Interviewer: The target is a MarR family transcriptional regulator from Candidatus Roizmanbacteria: MKTNKKEEKHYNHLLKTIGDYWTLSIIMELKKGKKRFCELERAINKINPVTLTERLKRLEKVKFIDREKELSDKLSVTYSLNKNGLKLIPIINEINFFASNL

The starting minibinder is: SEESEEEAAERARKRRTLRSMLELGMMVTEALKESGEEEEAEEEEEAEEKEGGAMGAMNRRIRRLLRRILPWAKSP

Predicted starting complex, target first:
């Protein structure tokens, strides 16, 4: 399959966005359902809140997750994979299969 | 035929995955353009390739695995 430099840029932007351990961990936790910040922090072992904040901001900026305020609790915010974020799951599964075979 | 059913299914899956990666990558590019961060993202990628320590090694491995889906990816 031939790929031009324009397509290569797009692939590289995706790889940069999801190509780190913390980002993949966040996506896999949100696969389980919407979660609040503290729930993500507790679920992802050893992640510190600065890193979690930075990764969530990045994922929201590139439109893979949604951030919503709870109407019943004005101080509570939840995160969820949106339609585009859900498309990341099959891609991550491809590398989990290869990594688990090592 | 020349290819087993399992090999043909795997090839089709990889093709779908590659197409999905391109679609999502185009969305990331557009989002970065809207925020004015496209050049910073490219520079950060180069800096991350030089990242040291255990987390750096893990992240480089993750990116290597993702690049193996791509037909032009450089070998490590």
């Amino acid at each position: 399959m031939k790929t031009n430099k324009k397509e290569e840029k797009h692939y590289n932007h995706l790889l940069k966005t999801i190509g780190d351990y913390w980002t993949l961990s966040i996506i896999m936790e949100l696969k389980k359902g919407k979660k609040r910040f503290c729930e993500l922090e507790r679920a992802i072992n050893k992640i510190n809140p600065v890193t979690l904040t930075e990764r969530l901001k990045r994922l929201e900026k590139v439109k893979f997750i949604d951030r919503e305020k709870e109407l019943s609790d004005k101080l509570s915010v939840t995160y969820s994979l949106n339609k585009n974020g859900l498309k990341l799951i099959p891609i991550i599964n491809e590398i989990n299969f290869f990594a688990s075979n090592l | 035929s020349e290819e087993s059913e399992e090999e043909a299914a795997e090839r089709a899956r990889k093709r779908r995955t590659l197409r999905s990666m391109l679609e999502l990558g185009m969305m990331v590019t557009e989002a970065l353009k809207e925020s004015g961060e496209e050049e910073e993202a490219e520079e950060e990628e180069e800096a991350e390739e030089k990242e040291g320590g255990a987390m750096g090694a893990m992240n480089r491995r993750i990116r290597r695995l993702l690049r193996r889906i791509l037909p032009w990816a450089k070998s490590p």

Designer: Every structure and binding outcome here is computed, not measured.

Interviewer: The first trial changes the binder's first helix: L to T at position 22, A to L at 31 and L to F at 32. The old residues touch target E7, H10 and Y11; V62; and H13, respectively. Would predicted binding suffer?

Designer: Yes, severely. No reliable pose emerges, so the cause is unclear.

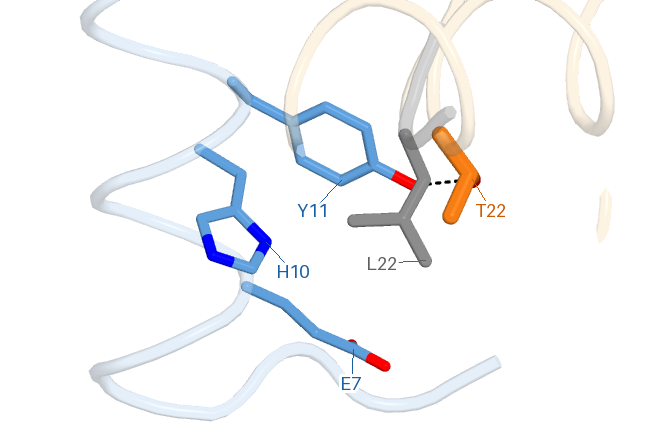
L to T at position 22 near target E7, H10 and Y11, with the old side chain gray, the new orange and the target blue. Each close-up shows one of several predicted models, with close polar atoms joined by dashes; the text goes by what most predictions agree on, which may be fewer bonds.

Interviewer: Take T to I at position 17, against target I91 and E94, and M to R at 26, against H10. Harmful or helpful?

Designer: Neither, the prediction suggests. Both keep their partners, and the starting design remains the parent sequence.

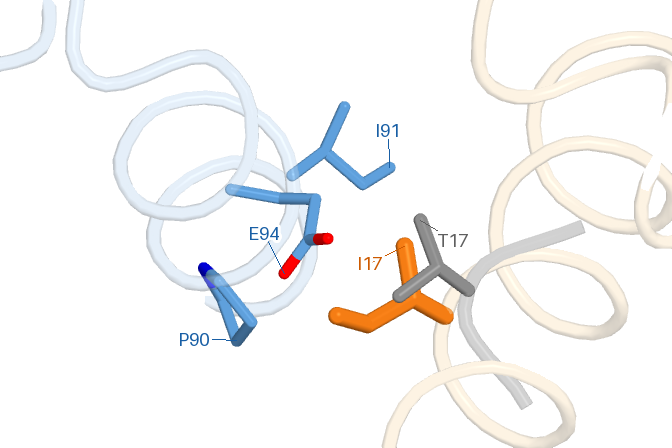
T to I at position 17, with target P90, I91 and E94.

Interviewer: What about M to L at position 21 and N to E at 59? M21 contacts target Y11, L14 and I91; N59 touches D20 and hydrogen-bonds to Y21's backbone. Is that likely to hurt?

Designer: Yes, predicted binding falls sharply. L21 keeps those neighbors, but E59 disengages and the binder shifts. Target D20 may repel the added negative charge.

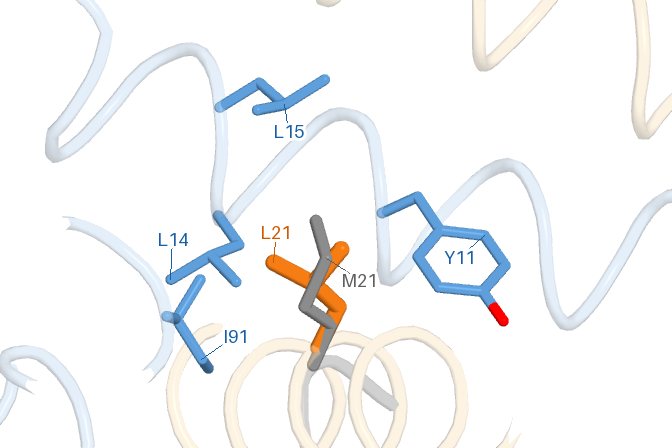
M to L at position 21, with target Y11, L14, L15 and I91.

Interviewer: Now T to I at position 17 again, with S to L at 20, which only grazes target K87 and I91. Up, down or flat?

Designer: Up, as modelled, and both enter the parent sequence. I17 adds target P90, while L20 rests against K87, P90 and I91. Together they probably cover this nonpolar patch better than small hydroxyl side chains. I17 brought no gain earlier, which points to L20 or the pairing.

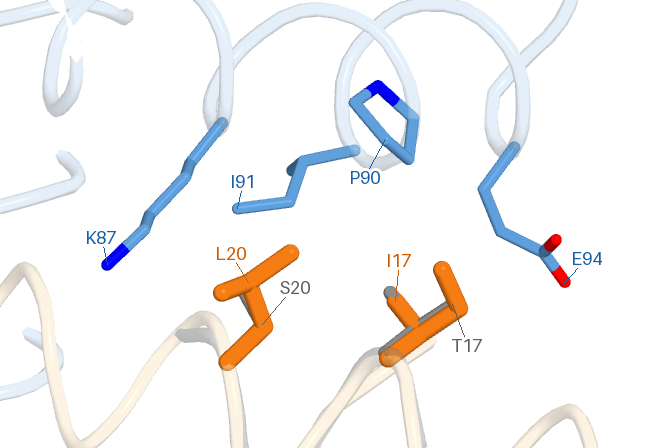
T to I at position 17 and S to L at 20, with target K87, P90, I91 and E94.

Interviewer: Would E to Q at position 42 and L to F at 66 change binding? E42 brushes target K16; L66 sits against L15, I18 and I95.

Designer: Essentially no change is predicted, so neither stays. Q42 makes no lasting contact. F66 additionally reaches target G19, L24, I91 and I92, so this hydrophobic pocket seems to accept a ring without rewarding it.

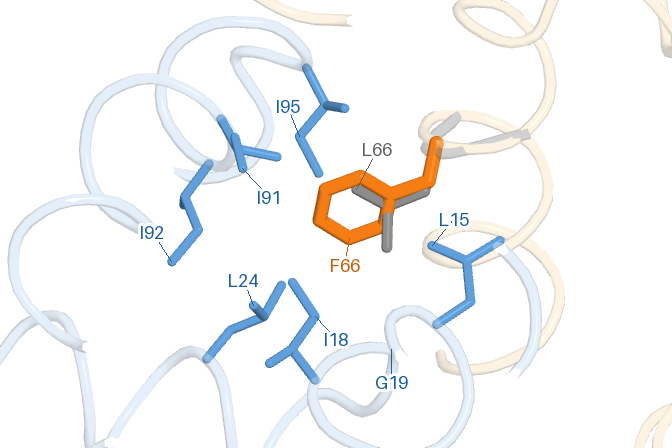
L to F at position 66, with target L15, I18, L24 and I95.

Interviewer: Next come R to K at position 13, E to R at 44 and L to R at 65. The first two form salt bridges with target E94 and R58, respectively; L65 touches I95 and F97. Is binding preserved, improved or reduced?

Designer: Preserved in the prediction; the parent sequence stands. K13 keeps its bridge, while R44 faces a like charge. R65 lies against target I95 and hydrogen-bonds to its backbone, its long stem perhaps standing in for leucine.

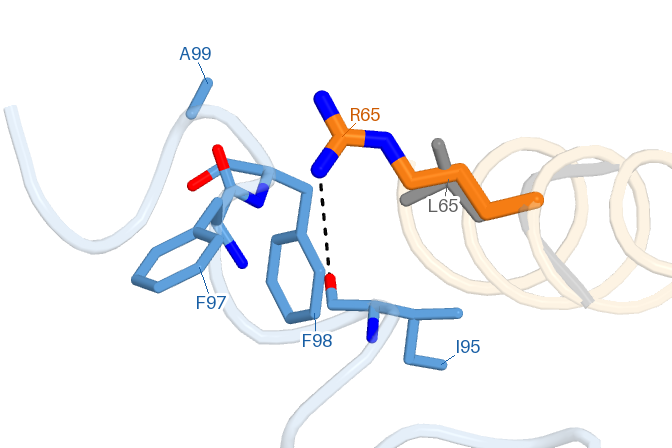
L to R at position 65, with target I95, F97, F98 and A99.

Interviewer: With L to G at position 32, beside target H13, and E to Q at 48, near the like-charged D20, would binding suffer?

Designer: No, it is expected to hold steady, and neither is kept. G32 loses contact and Q48 skims target K16, suggesting that neither original side chain is essential here.

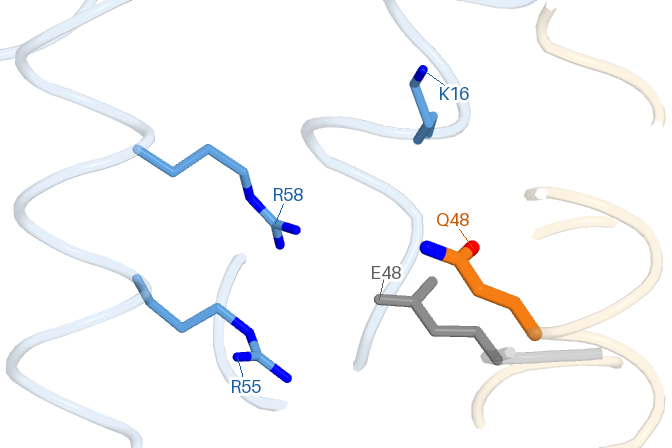
E to Q at position 48, with target K16, R55 and R58.

Interviewer: Consider M to H at position 55, against target Y21 and W22, with L to Q at 66, in its hydrophobic pocket. Harmful or helpful?

Designer: Harmful, by prediction. The pose moves, H55 retains only target W22, and Q66 only L15. More polar side chains probably suit these greasy surfaces poorly.

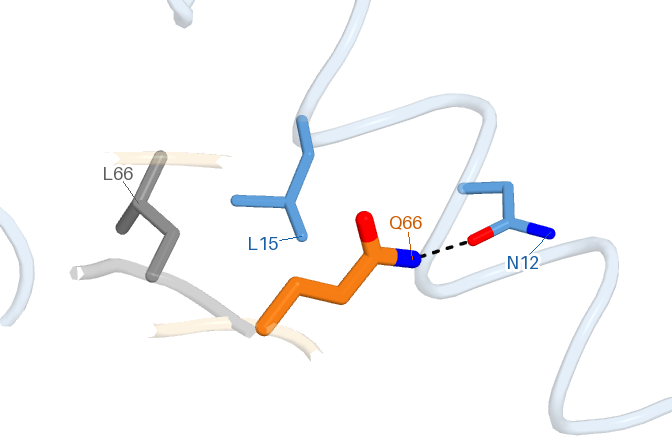
L to Q at position 66, the parent overlaid on the variant's pose, with target N12 and L15.

Interviewer: How about T to G at position 29, L to A at 65 and L to R at 66? T29 hydrogen-bonds to target H10 and H13, and both leucines touch I95. Likely to hurt?

Designer: Yes, a large loss is predicted. The binder shifts, G29 hardly reaches target H13, and A65 and R66 lose their hold. Charge in the pocket is a plausible cause, though all three replacements remove contacts.

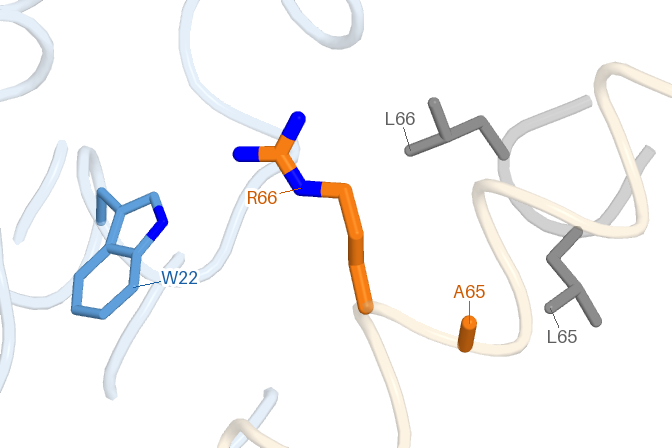
L to R at position 66 and L to A at 65, the parent overlaid on the variant's pose, with target W22.

Interviewer: Try L to M at position 20, L to P at 22 and E to Q at 34. L20 covers target K87, P90 and I91; L22 meets E7, H10 and Y11; E34 has no stable partner. Up, down or flat?

Designer: Down, as computed. M20 loses target I91, P22 keeps only Y11, and Q34 stays unengaged. Proline lacks a backbone NH and may also distort the helix.

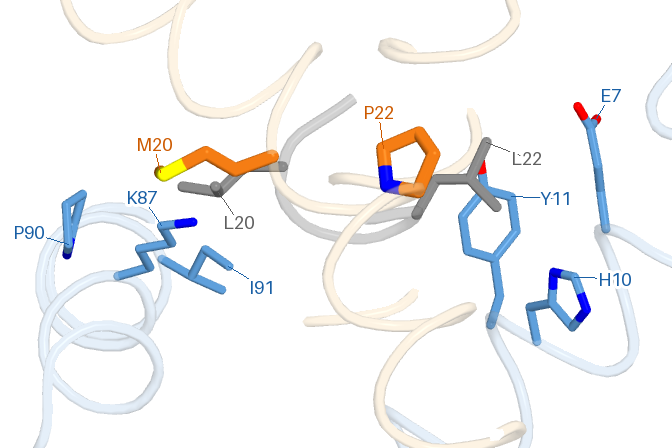
L to M at position 20 and L to P at 22, with target Y11, K87, P90 and I91.

Interviewer: Would E to I at position 38, A to S at 41 and R to F at 63 make a difference? E38 pairs with target K9 and touches H13, A41 grazes K16, and R63 hydrogen-bonds to G19's backbone.

Designer: Yes, weaker binding is predicted. In a shifted pose, I38 and F63 only brush the target and S41 has no partner. The bridge was expendable earlier, so R63's hydrogen bond may matter more.

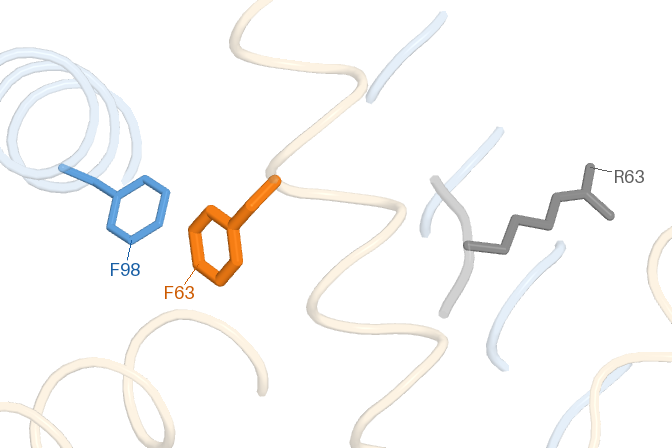
R to F at position 63, the parent overlaid on the variant's pose, with target F98.

Interviewer: Take L to P at position 24, A to K at 41 and L to E at 65. Binder L24 nestles among target L14, F64, N84, K87 and L88; A41 is near K16, and L65 on I95 and F97. Preserved, improved or reduced?

Designer: Greatly reduced, in the model. The binder moves, P24 and K41 hold nothing, and E65 meets target F98. Proline probably both vacates a pocket and disrupts the helix.

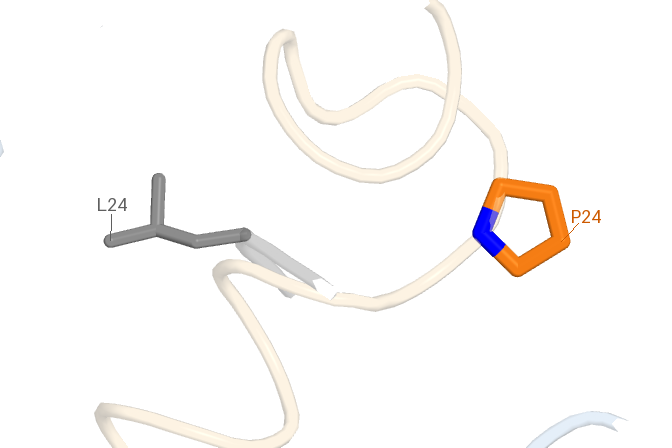
L to P at position 24, the parent overlaid on the variant's pose.

Interviewer: Now G to A at position 25, V to R at 28 and E to S at 37. G25 skims target H10, H13 and L14; V28 contacts H13, L14, V62 and F64; E37 forms a salt bridge with K61. Would binding suffer?

Designer: No, it is predicted to improve, and all three join the parent sequence. A25 fits against target H10, Y11 and L14, plausibly filling a gap and steadying the helix. R28 keeps H13 and V62 and hydrogen-bonds to target T17. S37 still touches K61, without the bridge. Their separate contributions are unknown.

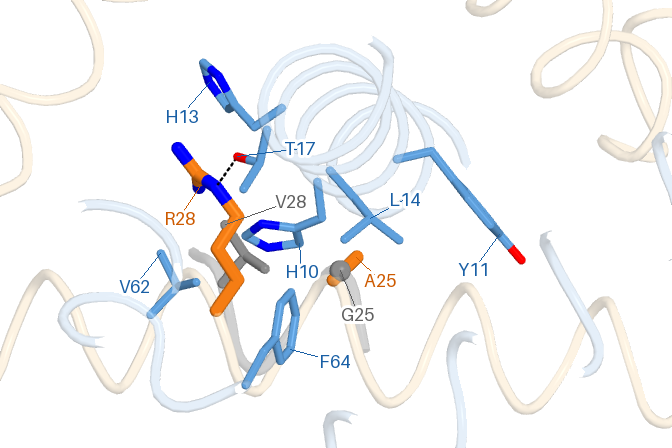
V to R at position 28 and G to A at 25, with target H10, Y11, H13, L14, T17 and V62.

Interviewer: Are T to V at position 29 and E to L at 45 harmful or helpful? T29 hydrogen-bonds to target H10; E45 does so to H13 and touches K16.

Designer: Very harmful, the prediction says. Both keep their neighbors but lose their hydrogen bonds, suggesting these histidines favor polar partners.

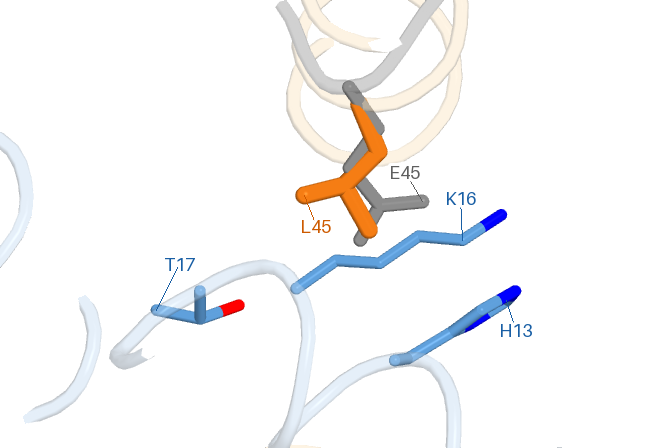
E to L at position 45, with target H13, K16 and T17.

Interviewer: Is R to P at position 28, with E to N at 49, likely to hurt? R28 hydrogen-bonds to target T17, and E49 pairs with K16.

Designer: Yes, predicted binding drops steeply. Both positions lose contact, as do some of binder L22's and T29's interactions, consistent with proline bending the helix.

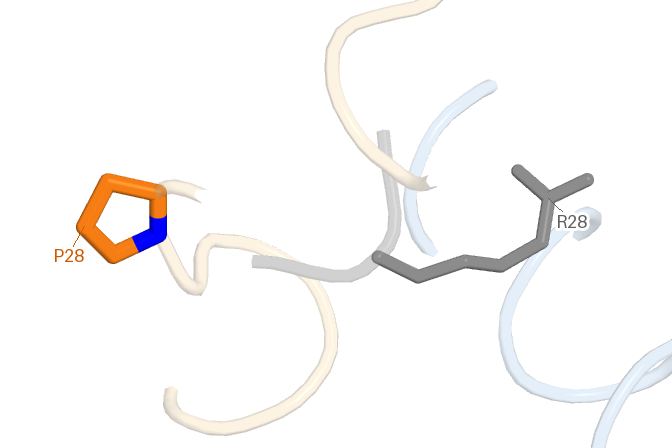
R to P at position 28, the parent overlaid on the variant's pose.

Interviewer: Consider M to P at position 21, against target Y11 and I91, and I to G at 69, against E94 and I95. Up, down or flat?

Designer: Far down in the prediction, with no trustworthy pose. Both replacements strip hydrophobic bulk and could destabilize their helices.

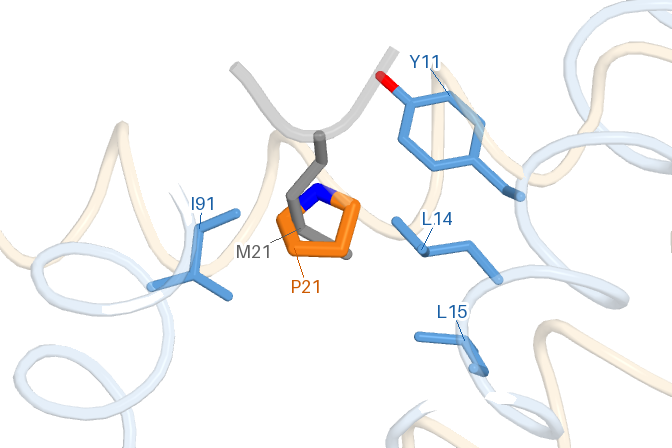
M to P at position 21, overlaid on the parent's pose, with target Y11, L14, L15 and I91.

Interviewer: Would I to L at position 17, E to L at 34 and W to F at 72 alter binding? I17 touches target P90, I91 and E94; E34 now pairs with K63; W72, in a loop, meets E8 and Y11.

Designer: Yes, it is expected to weaken. F72 adds target T3 and E7, but L17 loses I91 and L34 cannot form the salt bridge. Those losses may outweigh the additions.

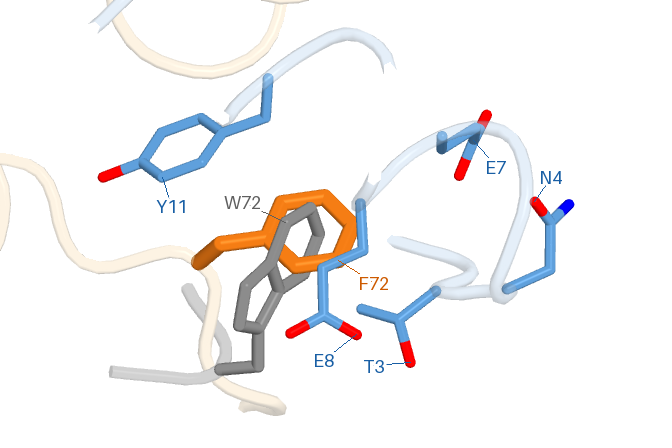
W to F at position 72, with target T3, E7, E8 and Y11.

Interviewer: Which design comes out best?

Designer: The one carrying I17, L20, A25, R28 and S37, with a confidently modelled interface and better predicted binding than the start: SEESEEEAAERARKRRILRLMLELAMMRTEALKESGSEEEAEEEEEAEEKEGGAMGAMNRRIRRLLRRILPWAKSP

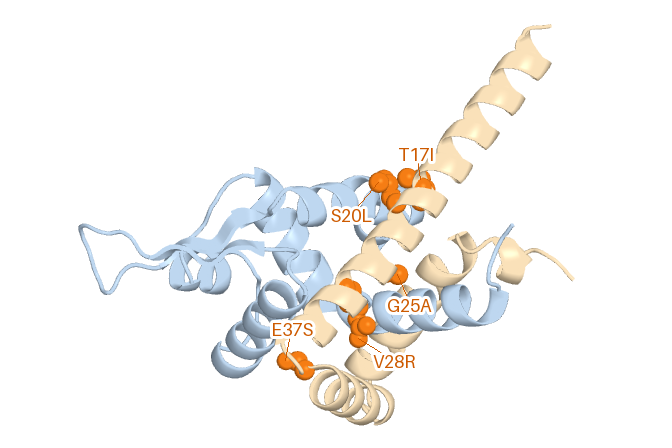
The final complex, target pale blue and binder pale orange, with side chains that differ from the start as orange spheres.

Interviewer: What does this target want from a binder?

Designer: The predictions favor hydrophobic side chains along an intact first helix: I17 and L20 over target P90 and I91, M21 and L22 on Y11, L24 beside F64 and L88, and a small A25 against L14. On the third helix, they favor M55 on target Y21 and W22, and leucine or phenylalanine at 66, against L15, I18 and I95.

They also favor hydrogen bonds from binder R28, T29, E45, N59 and R63 to target T17, H10, H13, and the Y21 and G19 backbones, respectively. Although the replacements came in groups, the patterns argue against proline in the first helix, polar residues at 66, an acid at 59, and nonpolar substitutes for both histidine partners.